Biochemist: Which surface of the bacterial UPF0102 protein KC871_01170 does this nanobody cover?

The target sequence is: MNTTQVGRQAEQAAVQWLLQNGYQIIDQNWQTRWCEIDIITKKANVIFFVEVRYRRNDAWGDGIDSITPRKLQQMQFAAELWLTQAKWSHDASLCAMAVAGQPPVVSAFIEL

The starting nanobody is: QVKLQQSGGGLVQPGGSLRLSCAASESIFTNSMVGWYRQAPGNQRELVATILSTGEAVYADSVKGRFTISRDNAKNTVYLQMNNLEPGDTAVYYCNLKRLLRTARFRAYWGQGTQVTVSS

Structural biologist: It covers a helix from Q76 to T84, the following loop, a strand through L94, and nearby E111 and L112. Numbering runs sequentially along each chain, without an antibody scheme. All structures and binding effects here are computational predictions, not measurements.

Biochemist: The first candidate has L52->W and F106->K. In CDR2, L52 rests against target F77, E80 and L81. In CDR3, F106 lies among target A79, E80, L83, A92 and L94, pairing backbones with A92. Does it gain or lose affinity?

Structural biologist: It loses a great deal of predicted affinity, and no reliable complex emerges. A charge in that largely nonpolar pocket is probably costly, though tryptophan's bulk could also matter.

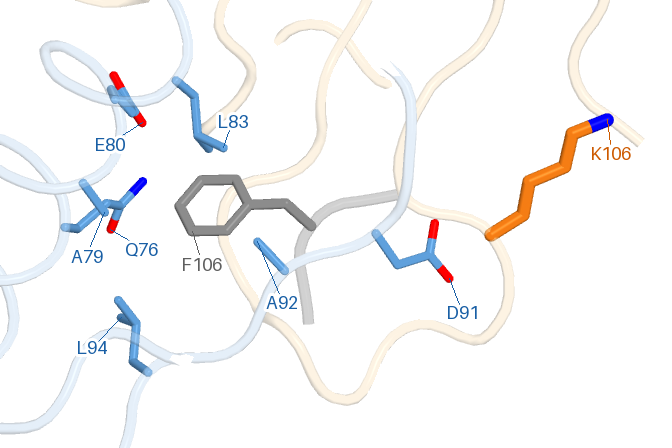
F106->K near target E80, L83 and L94, with the variant overlaid on the earlier pose (old side chain gray, new orange, target blue). In every panel, a dashed line is a polar contact in that particular model; the text counts only contacts that most of the models share.

Biochemist: Next come L52->F, F106->I and R107->Y, where R107 forms a salt bridge with target D91. Do they reduce the hold?

Structural biologist: Yes, the predicted hold is far weaker, with no trustworthy pose. Isoleucine may fill the pocket poorly, and tyrosine cannot form the salt bridge, but the effects are inseparable.

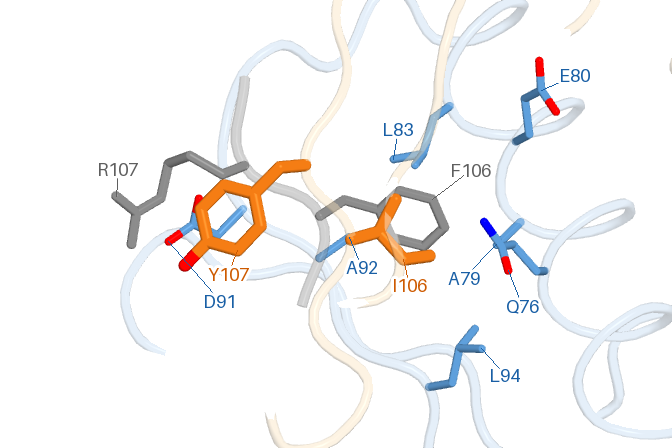
F106->I and R107->Y near target L83, D91 and L94.

Biochemist: S53 hydrogen-bonds to target Q76 and E80. Does S53->E, with F106->G in the pocket, improve or spoil binding?

Structural biologist: It spoils predicted binding badly, leaving the placement uncertain. Glutamate could repel E80, while glycine would leave the pocket empty.

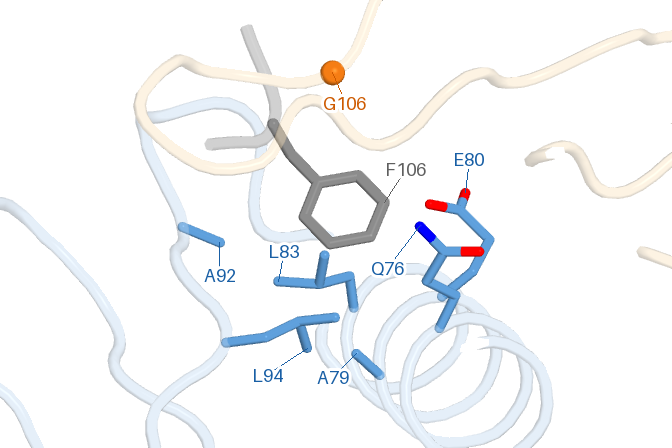
F106->G near target A79, E80, L83 and L94.

Biochemist: In CDR1, M33 touches target E80; in CDR3, R105 forms a salt bridge with target E111. With M33->N and R105->V, is less affinity retained?

Structural biologist: Yes, far less is predicted, without a dependable pose. Both replacements are shorter and may fail to reach their partners. The starting design remains the template, the one that edits are made on.

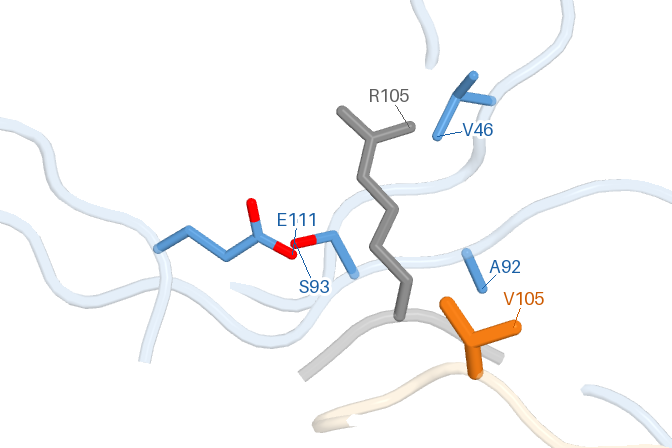
R105->V near target S93 and E111.

Biochemist: Take I28->V, at a CDR1 position without lasting target contact, and F106->Y in the pocket. Is binding improved or worsened?

Structural biologist: Improved, in the prediction, and both edits enter the template. Y106 keeps the ring and the backbone pairing with A92, and adds a hydrogen bond to E80. Binder A104 also settles against target L94. The hydroxyl is the likeliest explanation, although V28, still without contact, is not tested separately.

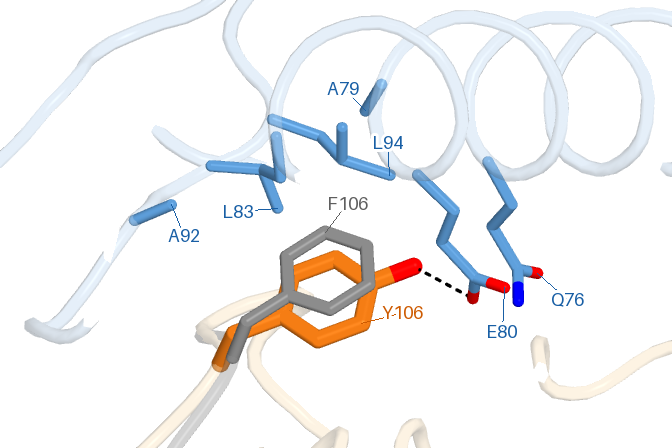
F106->Y near target E80, A92 and L94.

Biochemist: Now L100->F, R107->K and A108->S, all in CDR3. L100 touches target Q76, R107 pairs with D91, and A108 lies against H90 with its backbone bonded to D91. Is affinity gained or lost?

Structural biologist: Predicted affinity falls. F100 additionally reaches L94, K107 keeps the salt bridge, and S108 bonds to the backbone of target S89. However, framework residues Y37 and L47 lose contacts with the target loop, which may outweigh the gains.

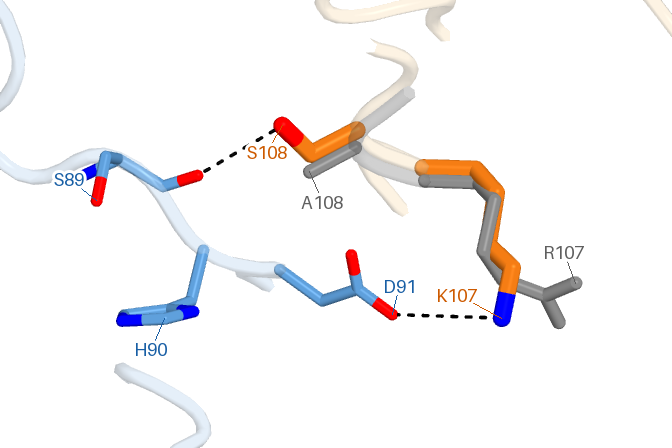
A108->S and R107->K near target S89, H90 and D91.

Biochemist: Do L100->F and A108->S, at those same sites, reduce the hold when R107 stays?

Structural biologist: Yes, the modelled hold is still reduced, so lysine is not needed for the loss. F100 and S108 make the same added contacts, which don't explain the result.

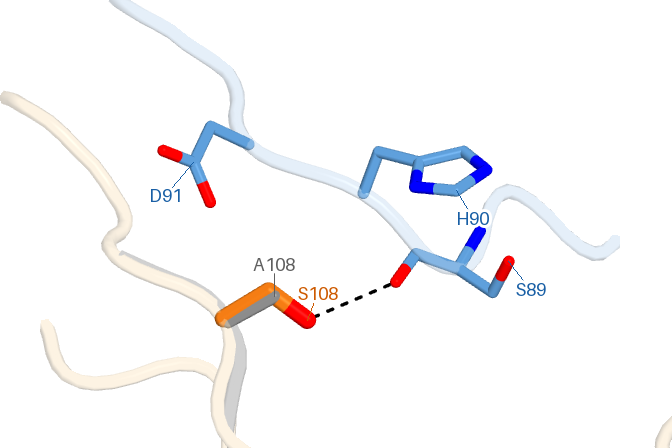
A108->S near target S89, H90 and D91.

Biochemist: V58 in CDR2 leans on target T84, and L100 on Q76. Do V58->D and L100->G help or spoil binding?

Structural biologist: They spoil it, by the computation. D58 still meets T84, but G100 has no lasting contact. Lost packing, a floppier loop or a partly buried charge could each contribute.

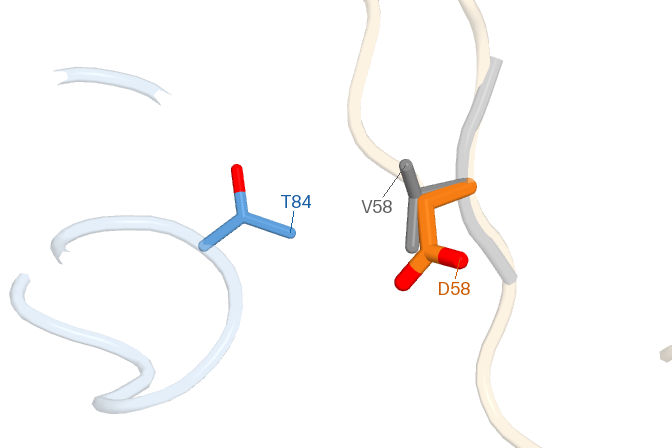
V58->D beside target T84.

Biochemist: F29 has no lasting target contact, and S53 bonds to target E80 through side chain and backbone. With F29->V and S53->T, does the candidate retain less affinity?

Structural biologist: No, it is predicted to hold more, and becomes the template. T53 keeps both bonds and also nestles against E80, plausibly through its extra methyl. V29 makes no steady contact, but could help indirectly.

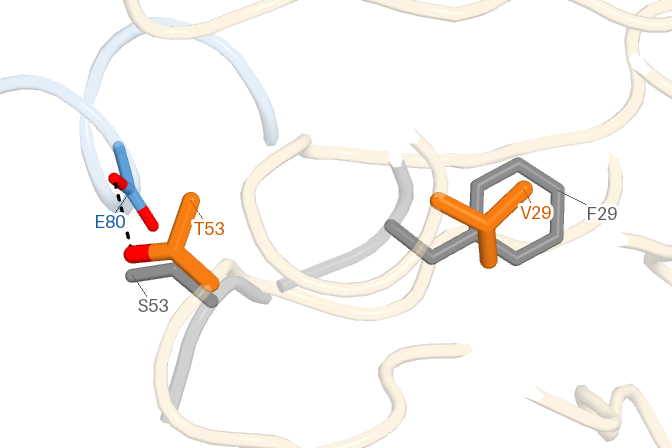
S53->T and F29->V, shown with target E80.

Biochemist: L100 now only grazes target Q76, R102 has no stable partner, and A108 still meets H90 and D91. Do L100->F, R102->P and A108->S improve or worsen binding?

Structural biologist: They worsen predicted binding. F100 reaches Q76 and L94, P102 brushes L112, and S108 bonds to S89, while binder Y37 loses its grip on W88 and S89. Serine may disturb the fit around that loop, but it never appears without F100.

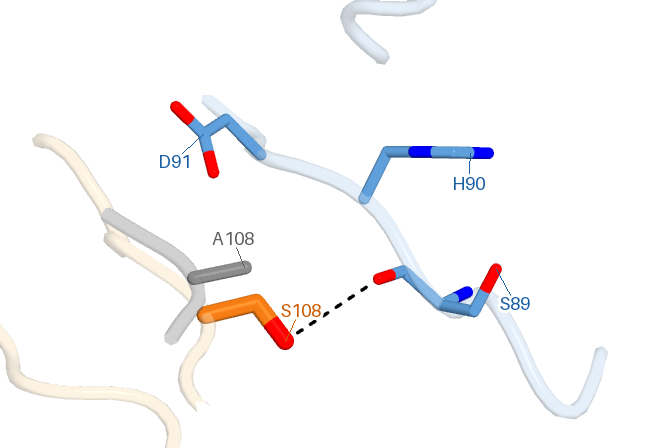
A108->S beside target S89, H90 and D91.

Biochemist: M33 lies against target E80 and L83, with L100 at the edge of Q76. Do M33->L and L100->F gain or lose affinity?

Structural biologist: They lose predicted affinity. L33 keeps the same partners, F100 again spans Q76 and L94, and binder T53 bonds to Q76. The contacts offer no explanation; perhaps flexible methionine fits better than branched leucine.

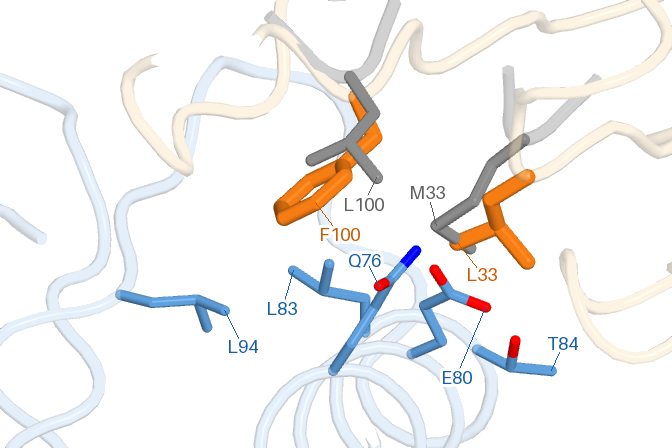
M33->L and L100->F near target Q76, E80, L83 and L94.

Biochemist: Consider E56->L, R105->Y and R107->K. E56 in CDR2 skims target F77. R105 forms salt bridges with D91 and E111 and touches S93, and R107 pairs with D91. Is the hold reduced?

Structural biologist: No, the predicted hold is firmer, and all three edits join the template. L56 sits against F77, a natural nonpolar match. Y105 hydrogen-bonds to D91 and spreads over A92, S93 and E111, while K107 preserves its salt bridge. Framework W110 also bonds to the backbone of S89. Broader packing probably compensates for R105's charge pairs, though no edit is isolated.

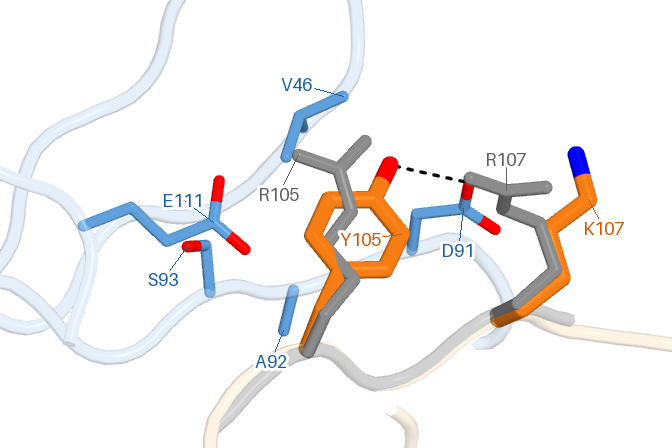
R105->Y and R107->K near target D91, A92, S93 and E111.

Biochemist: L100 and R102 make only glancing contact with target Q76 and L112, respectively. Do L100->F and R102->P improve or spoil binding?

Structural biologist: They seem to do neither in the prediction, so the template stays. F100 reaches L94 and P102 still brushes L112. Binder T53 gains a bond to Q76, but T103 and W110 lose theirs to Q76 and S89, so the changes may cancel. This casts suspicion on A108->S earlier, although the template has since changed.

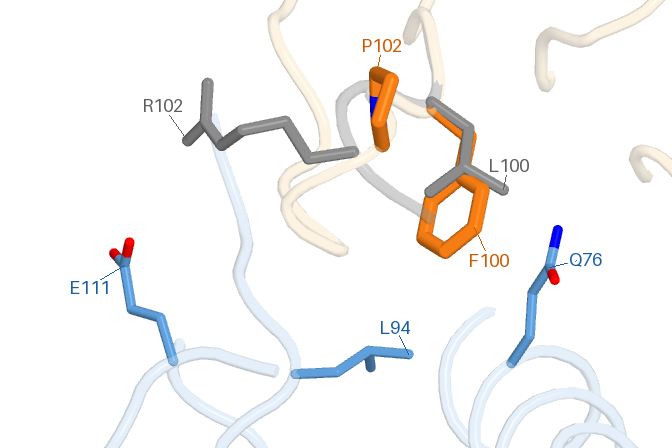
L100->F and R102->P near target Q76, L94 and E111.

Biochemist: L52 touches target F77 and E80, T54 grazes E80, and Y105 covers D91 through S93 and E111. With L52->M, T54->H and Y105->D, is less affinity retained?

Structural biologist: Yes, much less is predicted, and the nanobody shifts. M52 adds L81 and H54 brushes Q73, but D105 makes no lasting contact, and binder A104 loses its backbone pairing with L94. Repulsion between D105 and target D91 and E111 is a plausible cause.

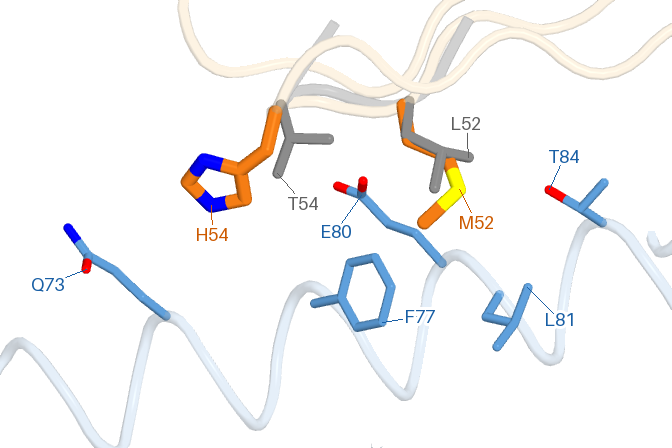
L52->M and T54->H near target Q73, F77, E80 and L81.

Biochemist: K98 in CDR3 bonds to the backbone of target W88 and touches S89; L100 skims Q76. Do K98->L and L100->F improve or worsen binding?

Structural biologist: Neither; the prediction looks neutral, and the template is unchanged. L98 gives up the bond and lightly touches L83 and the loop, while F100 meets Q76 and L94. The lysine's bond appears dispensable, at least alongside F100.

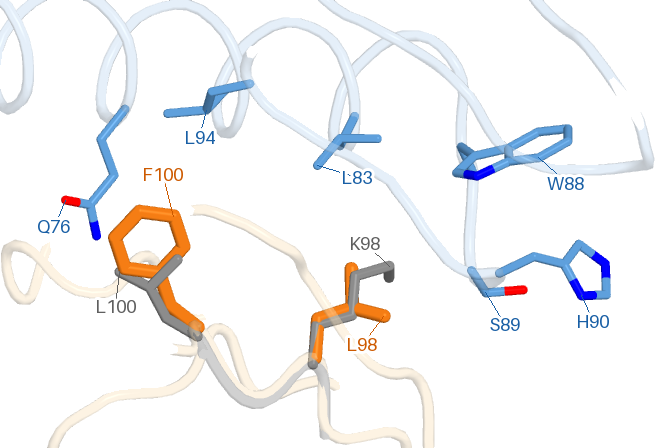
K98->L and L100->F near target Q76, W88, S89 and L94.

Biochemist: What about L52->P, T53->I and T54->K? L52 meets target F77 and E80, T53 bonds to E80, and T54 grazes it. Is affinity gained or lost?

Structural biologist: Neither; predicted affinity is about the same, and the template stands. P52 and K54 only skim E80, while I53 loses the side-chain bond but keeps its backbone bond and packing. Those retained contacts may suffice, or lysine's charge may compensate.

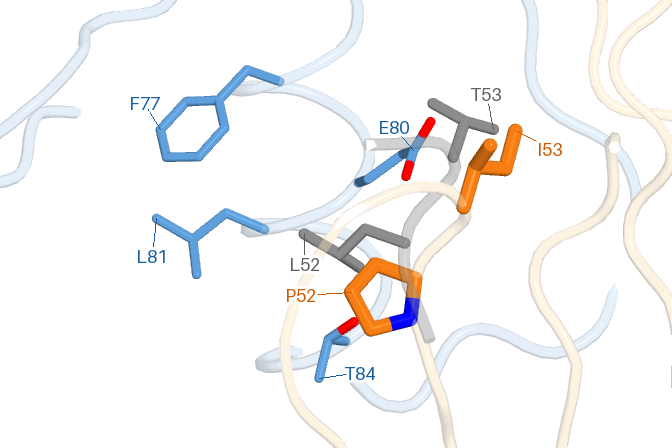
L52->P and T53->I near target F77, E80 and L81.

Biochemist: K107 forms a salt bridge with target D91, while A108 touches H90 and bonds to D91 through its backbone. Do K107->Y and A108->R reduce the hold?

Structural biologist: Yes, the predicted hold drops sharply. Y107 takes over the backbone bond and lies against L83 and W88 through H90, while R108 has no stable partner. The salt bridge disappears, and binder T103 moves to pair with L94, suggesting that CDR3 slips by one residue.

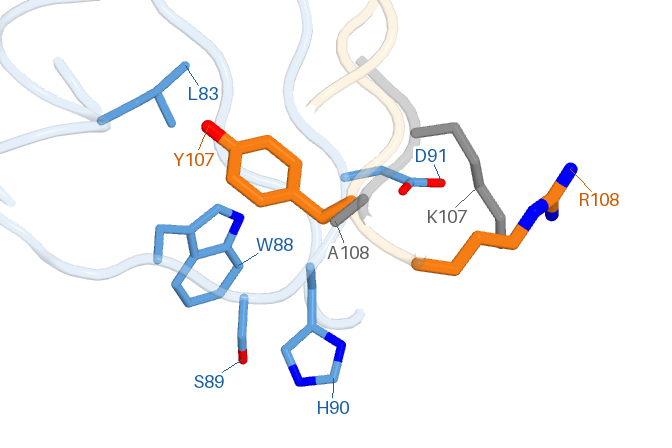
K107->Y and A108->R near target W88, H90 and D91, with the old binder overlaid on the new pose.

Biochemist: Which design is best overall?

Structural biologist: The one carrying I28->V, F29->V, S53->T, E56->L, R105->Y, F106->Y and R107->K. It is predicted to bind far better than the start, with a confidently modelled interface.

Its sequence is: QVKLQQSGGGLVQPGGSLRLSCAASESVVTNSMVGWYRQAPGNQRELVATILTTGLAVYADSVKGRFTISRDNAKNTVYLQMNNLEPGDTAVYYCNLKRLLRTAYYKAYWGQGTQVTVSS

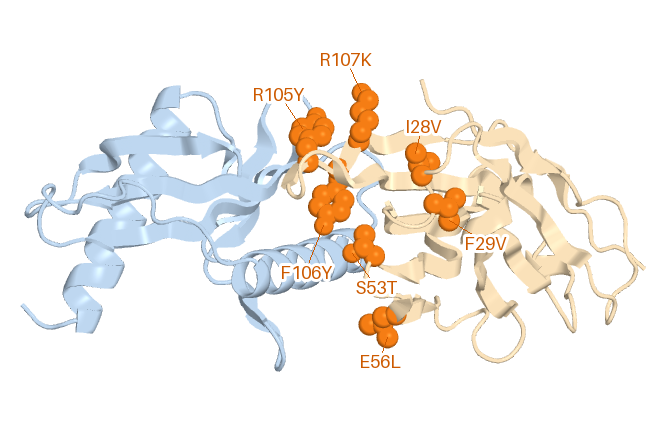
The final complex, with the target pale blue, the binder pale orange and side chains differing from the start as orange spheres.

Biochemist: So what does this target want from a binder?

Structural biologist: The predictions favor a CDR3 whose backbone pairs with target L94, A92 and D91 through binder positions 104, 106 and 108. They favor an aromatic ring at 106, especially tyrosine bonding to E80, tyrosine at 105, a positive charge at 107 for D91, and alanine at 108. Along the target helix, they favor methionine at 33, threonine at 53 against E80, and nonpolar side chains at 56 and 58 for F77 and T84.

Positions 52 to 54, 98 and 102 tolerate some change, while phenylalanine at 100 adds contact without evident benefit. The predictions argue against removing the ring at 106, losing the charge at 107, enlarging 108, or placing acids at 53 or 105 beside the target's own acids. Since edits always come in groups, each of these preferences remains an inference.